Changing an antibody against an HxlR-type helix-turn-helix protein

The surface this antibody covers is made of several helices, the loops beside them and a small piece of strand, and it mixes charged side chains with hydrophobic ones. It belongs to an HTH hxlR-type domain-containing protein from Pseudomonadota.

Target sequence: MPMSDKKAQRPIMALLDILGQRWVLRIIWELRDAPLTFRALRERCDQISPTVLNQRLALLRENGLVELGDAGYQPTQSCKDLGTLLMQLSDWSKSWDRTPEKPD

Starting antibody Fv: VH: QVQLVQSGAEVKKPGASVKVSCKASGYSSHLGFINWMRQAPGQGLEWMGWILSDGGLTKYADKFQGRVTFTLDTSISTAYMELSRLRSDDTAVYYCARPWNWIDGFAYWGQGTLVTVSS VL: DVVMTQSPLSLPVTLGQPASISCRSSQSLLKSDGNNYLHWYLQKPGQSPQLLIYKASNRASGVPDRFSGSGSGTDFTLKISRVEAEDVGVYYCMQGIQYPLTFGQGTKLEIK

Backbone model:
């Protein structure tokens, strides 16, 4: 019998499950450069509902990726480390790019 | 790619004010966390404070408190620094700078604005 | 205020030789998260400063691997393993732990 989903899950798979939830990557992205208030995050996330945003922020805080400081929500150091890795993945995706063949 | 483009050099008399602009371009949907520094001729760098584009929160170094004001015009992705009651020892190159993409420290700097204060 | 002290203030170096710059802070720059909030900048002649190293030891994007940062607490070092002509300029350390943010006096690196 394989170990339970929760306990046996490899860390990369647990991370991908978090990052795959709607809005999570967008929230992380919007926090890349400065703290943001709840209101500002809503605005940057296309007026995401307050209930959904609160749930995503709770998830991110529970997983040590976001914290609430005096100037608003901000990434933890773990989140900043993750962010630099995501930028490398973004850079890699440019060489993987599925752009159609150029006309000649 | 991000660019911070500052307004041109200024010559002012003692007692006047100067307003330096810092415009973000490139991926510039928001200004983020704009810091202001200055560098007197032949001298090192001095931090003046910052402004957060969200909410307009500011922090001023105590040395400049009461003389400096940071503002924003987010519709044109521009931050401003206004320094009042200028003295000759305010002659310096003024820089805006910001963090970028998860990196602590100032990854992007404007080109600098020379402000000369002379009678 | 946190006082940042660099040495040497002037650093003539022969091309291809190593260089080392010291930065000391009047207070620890180590936060409870295990990171040292010490950053290094290079200001080439006639240019704006550019970020070299952040949080003591992390190279910024595009910075050659001949640059390295080390240290913890109050004592930090920037090393260049083989100096090149393009490395000429003034090097500044900056602390990011406490307001006001403060810089060292600068170290002017020159080719002799």
């Amino acid at each position: 019998m394989p170990m339970s989903d929760k306990k046996a899950q490899r860390p990369i798979m647990a991370l991908l499950d978090i990052l795959g939830q709607r809005w999570v990557l967008r929230i992380i992205w919007e926090l890349r450069d400065a703290p943001l208030t709840f209101r500002a995050l809503r605005e940057r996330c296309d007026q995401i509902s307050p209930t959904v945003l609160n749930q995503r922020l709770a998830l991110l805080r529970e997983n040590g990726l976001v914290e609430l400081g005096d100037a608003g929500y901000q990434p933890t150091q773990s989140c900043k480390d993750l962010g630099t890795l995501l930028m490398q993945l973004s850079d890699w995706s440019k060489s993987w790019d599925r752009t159609p063949e150029k006309p000649d | 790619q991000v660019q911070l483009v500052q307004s041109g050099a200024e010559v002012k008399k003692p007692g006047a004010s100067v307003k330096v602009s810092c415009k973000a371009s490139g991926y510039s949907s928001h200004l983020g966390f704009i810091n202001w520094m200055r560098q007197a001729p032949g001298q090192g760098l001095e931090w003046m404070g910052w402004i957060l584009s969200d909410g307009g929160l500011t922090k001023y170094a105590d040395k400049f408190q009461g003389r400096v004001t940071f503002t924003l015009d987010t519709s044109i992705s521009t931050a401003y620094m206004e320094l009042s009651r200028l003295r000759s020892d305010d002659t310096a190159v003024y820089y805006c700078a910001r963090p970028w993409n998860w990196i602590d420290g100032f990854a992007y700097w404007g080109q600098g604005t020379l402000v000369t204060v002379s009678s | 205020d946190v006082v940042m002290t660099q040495s040497p203030l002037s650093l003539p170096v022969t091309l291809g030789q190593p260089a080392s710059i010291s930065c000391r802070s009047s207070q620890s720059l180590l936060k409870s998260d295990g990171n040292n909030y010490l950053h290094w900048y290079l200001q080439k002649p006639g240019q704006s400063p550019q970020l070299l190293i952040y949080k003591a030891s992390n190279r910024a994007s595009g910075v050659p691997d001949r640059f390295s940062g080390s240290g913890s607490g109050t004592d930090f070092t920037l090393k260049i393993s083989r100096v090149e002509a393009e490395d000429v300029g003034v090097y500044y350390c900056m602390q990011g732990i406490q307001y006001p943010l403060t810089f060292g006096q600068g170290t002017k690196l020159e080719i002799k």

Every verdict on binding here rests on an assessment of predicted structures, so structures and outcomes alike are computed, not measured. Antibody residues carry H: for the heavy chain or L: for the light, and unprefixed residues are the target's. Numbering is sequential along each chain, not by an antibody scheme. Each step makes one change to the running best, initially the starting design.

1. H:Phe33, in CDR-H1, only grazes the target's loop residues Asp33 and Ala34. If H:F33I were made, would predicted binding suffer? Result: No, it would improve, and this variant becomes the running best. Isoleucine brushes the same two residues, so the contacts do not explain the gain.

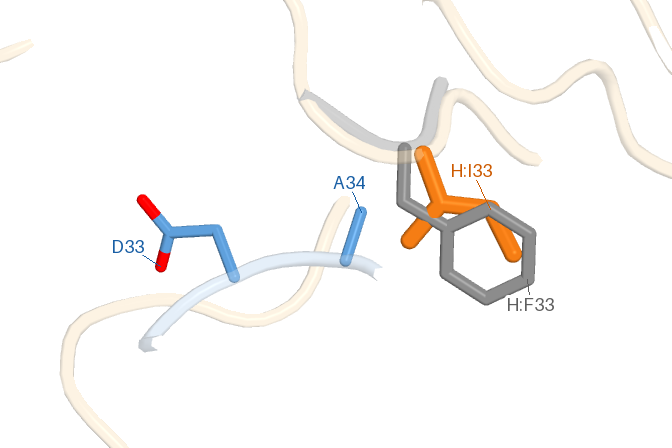
H:F33I beside Asp33 and Ala34, with the old side chain gray, the new one orange and target residues blue. Here and below, any dashes link polar atoms that lie close in one sampled model; the text goes by what most predictions agree on, which may be fewer bonds.

2. H:Asn101, in CDR-H3, hydrogen-bonds to Arg32, rests against Met87 and bonds to Asp33 through its backbone. Would the H:N101M variant outcompete the running best? Result: Plausibly not; they are predicted to be evenly matched, and asparagine stays. Methionine keeps the backbone bond and lies against Trp29, Arg32 and Met87, so added packing may offset the lost hydrogen bond.

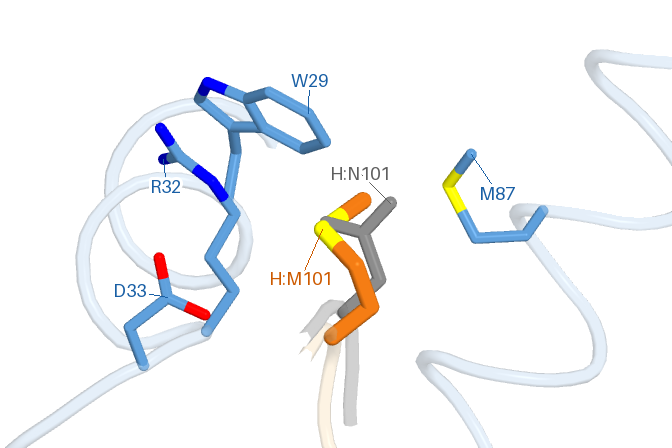
H:N101M with Trp29, Arg32, Asp33 and Met87.

3. H:Trp102, in CDR-H3, nestles among Ile28, Leu31, Arg32, Pro75, Cys79, Lys80, Gly83 and Met87, with a backbone hydrogen bond to Arg32. Is H:W102Y likely to make the binder stickier? Result: No, predicted binding is about unchanged, and tryptophan stays. Tyrosine touches less of this pocket, but keeps the backbone bond and adds hydrogen bonds to the backbone of Ile28 and Trp29, which probably compensate for its smaller ring.

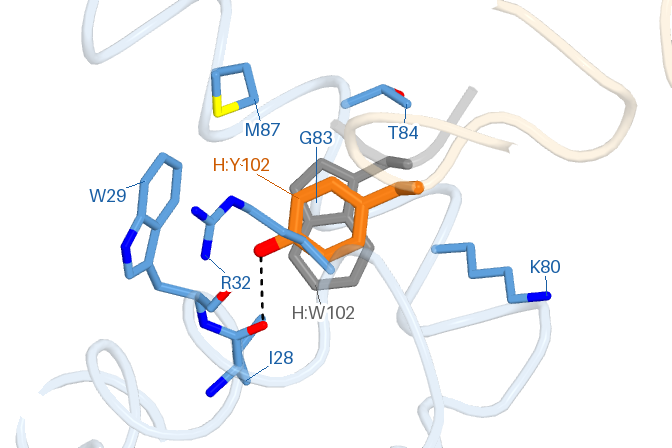
H:W102Y among Ile28, Trp29, Arg32, Lys80 and Met87.

4. H:Asp104, also in CDR-H3, forms a salt bridge with Lys80 on a target helix. How does the H:D104S variant compare with the running best in affinity? Result: It is predicted to fall far short and is set aside. No reliable bound arrangement emerges, so new contacts cannot be read. A likely cause is that neutral serine cannot replace the charge pair.

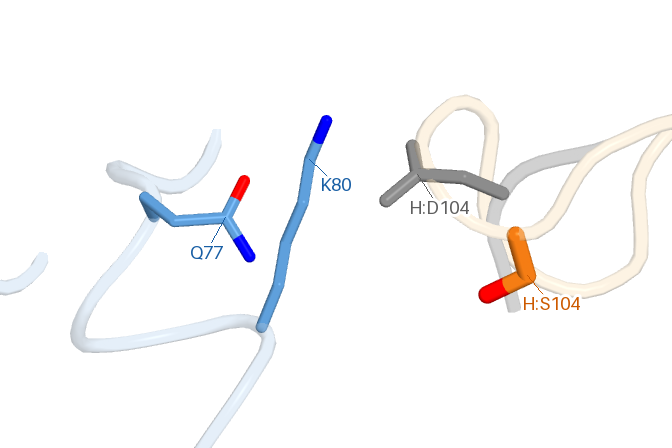
H:D104S, laid onto the earlier design's pose, near Gln77 and Lys80.

5. L:Tyr37, in CDR-L1, hydrogen-bonds to Gln77. Is L:Y37M bad news for binding? Result: Neither good nor bad, by the prediction, and tyrosine stays. Methionine makes no consistent contact with the target, which suggests that this hydrogen bond contributes little in the present design.

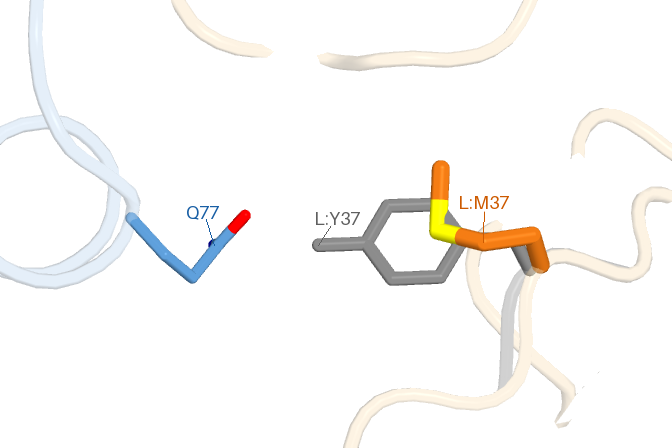
L:Y37M beside Gln77.

6. Consider H:Asp104 and its salt bridge to Lys80 again. If H:D104G were made, would binding suffer? Result: Yes, predicted binding would suffer greatly, and the change is dropped. The complex cannot be modelled with confidence. Glycine may loosen the loop, but serine also does badly, so the missing negative charge is the simpler explanation.

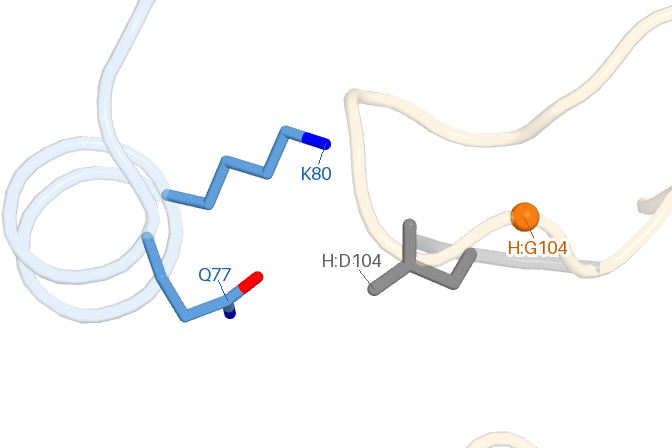
H:D104G, laid onto the earlier design's pose, near Gln77 and Lys80.

7. H:Trp100, in CDR-H3, leans on the target's Asp33. Would the H:W100H variant outcompete the running best? Result: No, it is predicted to lose by a wide margin and is not kept. Its placement on the target is uncertain. Perhaps histidine, smaller and mostly uncharged, gives up tryptophan's packing and offers nothing in return.

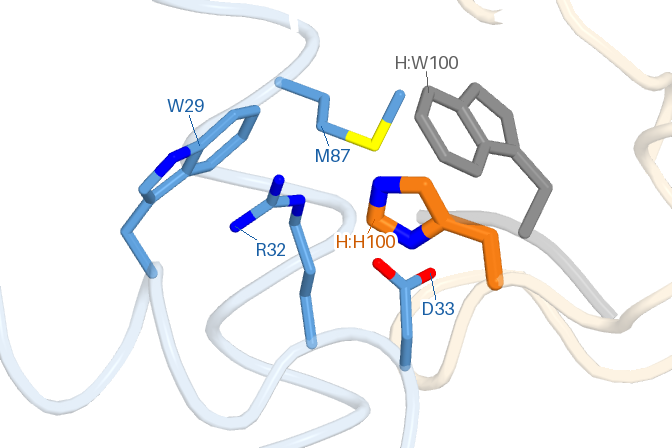
H:W100H with Trp29, Arg32, Asp33 and Met87.

8. H:Asp54, in CDR-H2, touches Leu36 and hydrogen-bonds to both the side chain and the backbone of Thr37. Is H:D54L likely to make the binder stickier? Result: No, it is predicted to be far less sticky, so aspartate stays. The model yields no trustworthy binding position. Leucine's side chain has neither charge nor hydrogen-bonding groups, and probably suits this polar spot poorly.

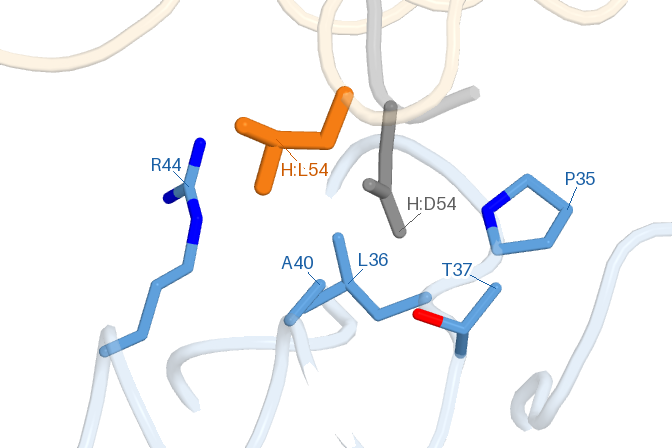
H:D54L with Pro35, Leu36, Thr37, Ala40 and Arg44.

9. Take the same H:Asp54, set against Leu36 and bonded to Thr37. How does the H:D54T variant compare with the running best? Result: Its predicted affinity falls short, and it is not kept. Threonine still meets Leu36 but loses the bonds to Thr37. A small polar residue seems easier to accommodate than leucine, yet no substitute for the carboxylate.

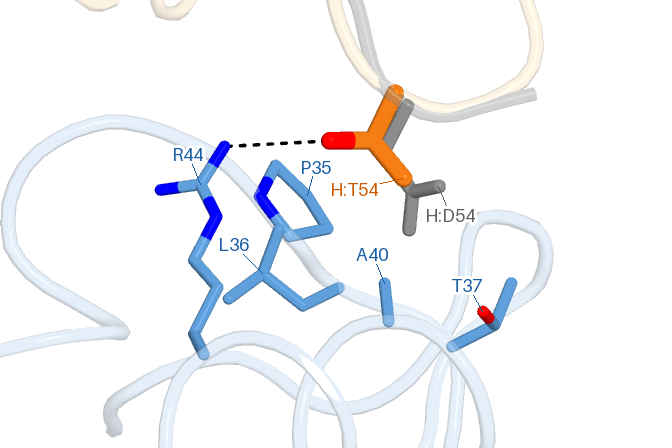
H:D54T with Pro35, Leu36, Thr37, Ala40 and Arg44.

10. H:Trp102 occupies the pocket lined by Ile28, Pro75, Gly83 and their neighbours. Is H:W102E bad news for binding? Result: Yes, the prediction is very bad news, and the change is discarded. No dependable picture of the complex remains. Since tyrosine is tolerated, the likely trouble is trading an aromatic ring for a charge that is costly to bury.

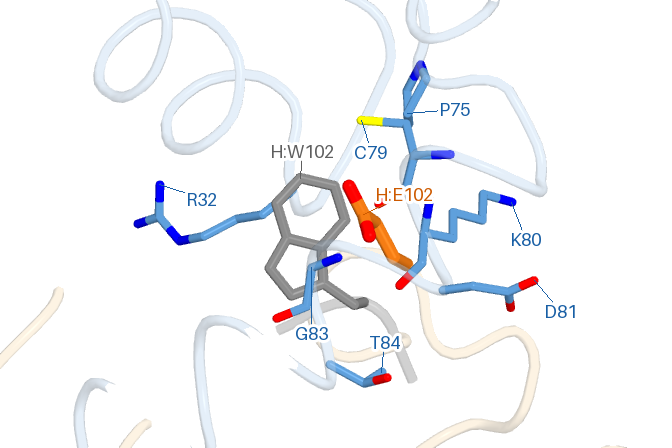
H:W102E, laid onto the earlier design's pose, near Arg32, Pro75, Cys79, Lys80 and Gly83.

11. L:Asn35, in CDR-L1, only just reaches Gln77. If L:N35L were made, would binding suffer? Result: No, it is expected to hold steady, and the running best stands. Leucine sits more fully against Gln77, but nonpolar contact with this polar residue apparently adds little.

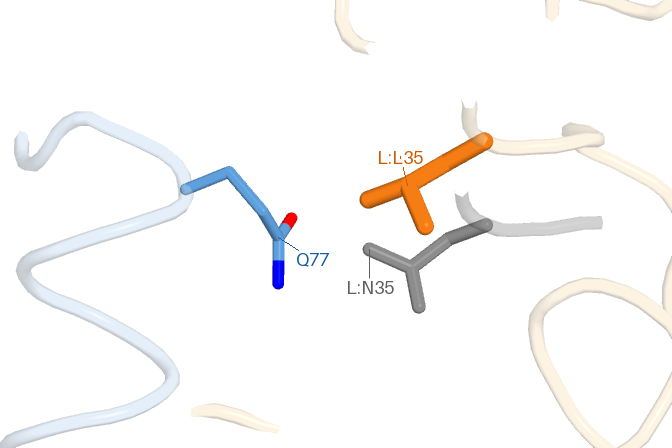
L:N35L beside Gln77.

12. H:Leu52, in CDR-H2, makes glancing contact with Ala34, Pro35 and Ala71. Would the H:L52D variant outcompete the running best? Result: No, it is predicted to lose heavily, and leucine stays. The antibody can no longer be placed reliably. Aspartate would probably have to shed water beside nonpolar residues that offer its charge no partner, so even a light contact can restrict the choice of side chain.

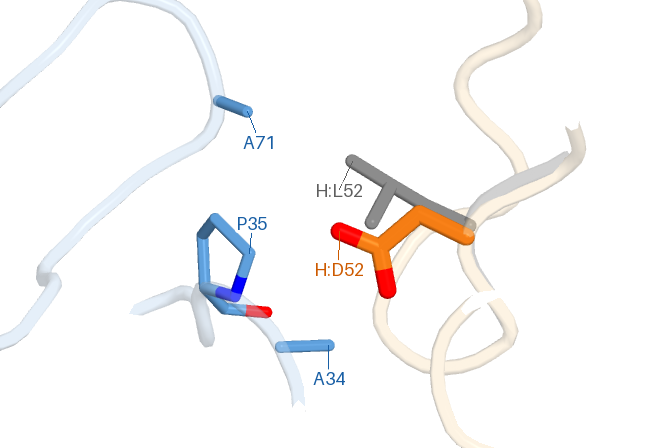
H:L52D, laid onto the earlier design's pose, near Ala34, Pro35 and Ala71.

13. Return to H:Trp100, whose ring rests on Asp33. Is H:W100K likely to make the binder stickier? Result: Yes, it is predicted to be stickier, and the change joins H:F33I in the running best. Lysine only skims Asp33, while H:Trp102 gains contact with Trp29 and loses Leu31 and Cys79. No salt bridge appears for the lysine, but longer-range attraction to Asp33 could help, something a mostly neutral histidine would not supply.

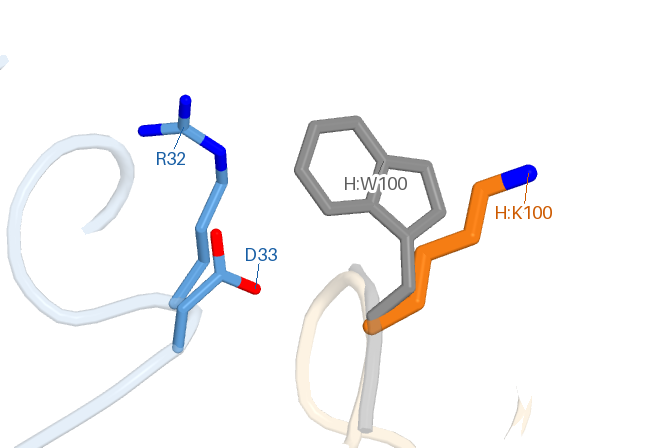
H:W100K beside Arg32 and Asp33.

14. H:His30, in CDR-H1, lies against Arg44 and hydrogen-bonds to it. How does the H:H30D variant compare with the running best? Result: Its computed affinity falls far short, and histidine stays. Aspartate does form a salt bridge with Arg44, so the contacts leave the loss unexplained. An attractive-looking charge pair is no guarantee of a better design.

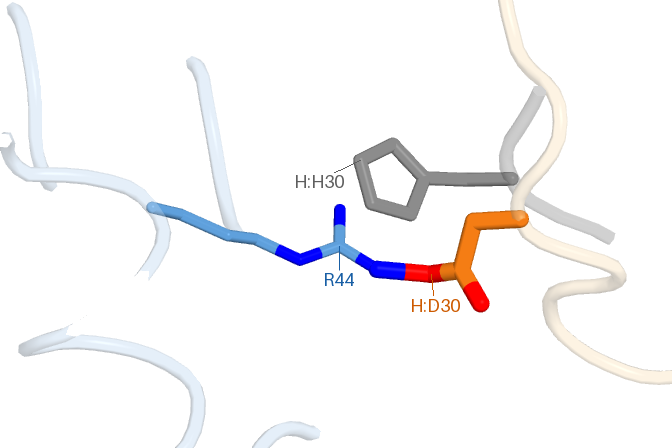
H:H30D beside Arg44.

15. L:Asn35 still makes only faint contact with Gln77. Is L:N35Y bad news for binding? Result: No, the prediction is good news, and the change is carried forward. Tyrosine lies against Gln77 and Asp81 and hydrogen-bonds to Asp81. Gln77 also gains hydrogen bonds from H:Asp104 and L:Lys55 and packing from L:Tyr37, although H:Asp54 loses its bonds to Thr37. Tyrosine's reach and hydroxyl, both lacking in leucine, probably help the light chain engage this helix.

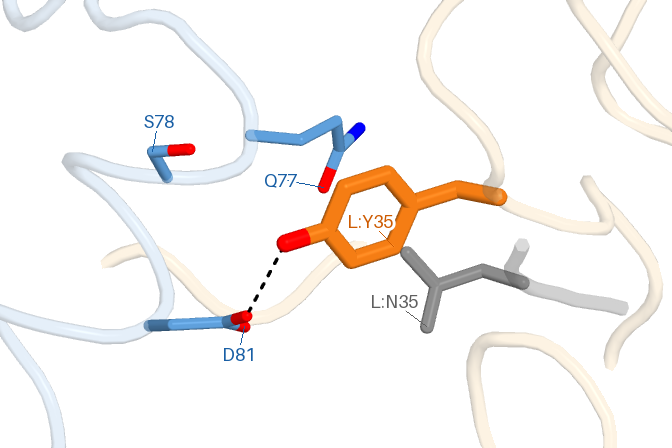
L:N35Y with Gln77, Ser78 and Asp81.

16. In this new running best, H:Asn101 hydrogen-bonds to Arg32 and, through its backbone, to Asp33. If H:N101M were made now, would binding suffer? Result: No, modelled binding would hold steady, and asparagine is retained. Methionine again meets Trp29, Arg32 and Met87, this time without either hydrogen bond. Packing and polar bonding seem to trade about evenly here.

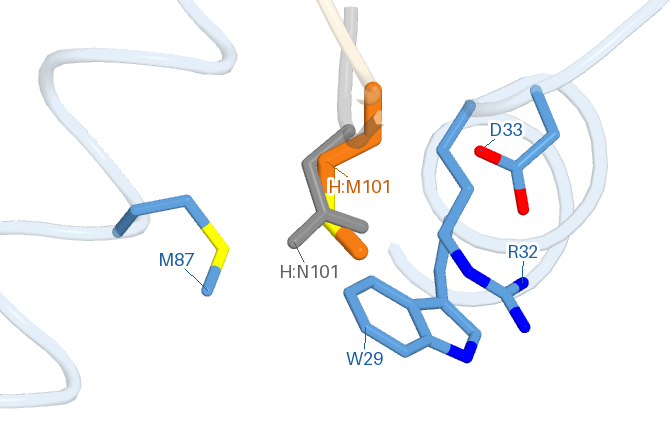
H:N101M with Trp29, Arg32, Asp33 and Met87.

17. H:Asp104 now hydrogen-bonds to Gln77 as well as pairing with Lys80. Would the H:D104E variant outcompete the running best? Result: No, it is predicted to lose, and aspartate stays. Glutamate keeps the salt bridge but not the bond to Gln77. Nearby, L:Asp33 gains packing against Gln77 as L:Tyr37 loses it, and H:Asp54 regains its bonds to Thr37. Keeping the charge probably limits the damage, while the extra length fits less well.

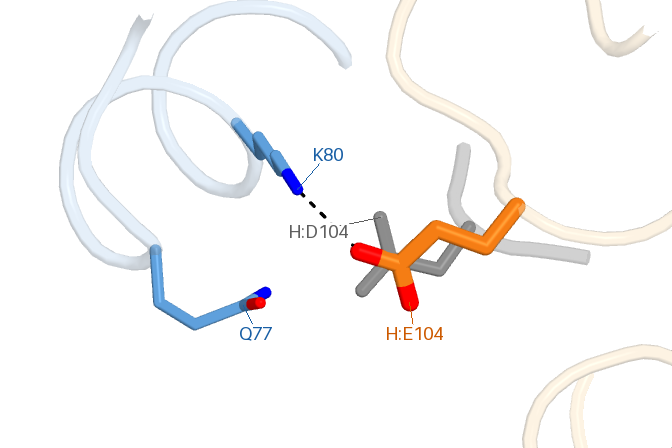
H:D104E with Gln77 and Lys80.

The best design overall carries H:F33I, H:W100K and L:N35Y. It is predicted to bind far better than the start, and its interface is modelled with moderate confidence.

Its sequence: VH: QVQLVQSGAEVKKPGASVKVSCKASGYSSHLGIINWMRQAPGQGLEWMGWILSDGGLTKYADKFQGRVTFTLDTSISTAYMELSRLRSDDTAVYYCARPKNWIDGFAYWGQGTLVTVSS VL: DVVMTQSPLSLPVTLGQPASISCRSSQSLLKSDGYNYLHWYLQKPGQSPQLLIYKASNRASGVPDRFSGSGSGTDFTLKISRVEAEDVGVYYCMQGIQYPLTFGQGTKLEIK

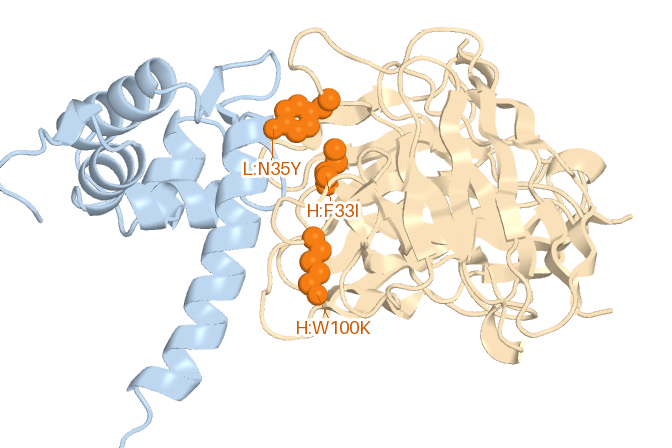
The whole final complex, with the target pale blue, the binder pale orange and the side chains that differ from the start as orange spheres.

So what does this target want from a binder? At the centre, the predictions favor an aromatic residue at H:102, tryptophan or tyrosine, in the pocket formed by Ile28, Arg32, Lys80, Gly83 and Met87. They also favor a negative charge at H:104 facing Lys80, with aspartate ahead of glutamate. On that same helix, tyrosine is preferred at L:35, where it reaches Gln77 and Asp81.

Along the target's loop, the predictions favor lysine at H:100 near Asp33, which also pairs with H:Arg98, and the aliphatic residues isoleucine at H:33 and leucine at H:52 near Ala34. They prefer histidine at H:30 and aspartate at H:54, though the partners vary: in the final model H:His30 touches Asp33, and H:Asp54 meets Leu36 and forms a salt bridge with Arg44. H:101 and L:37 are more forgiving, each accepting methionine with little effect.

The predictions argue against removing the charge at H:104 or H:54, placing an acid in the aromatic pocket or at H:52, and using histidine at H:100 or aspartate at H:30.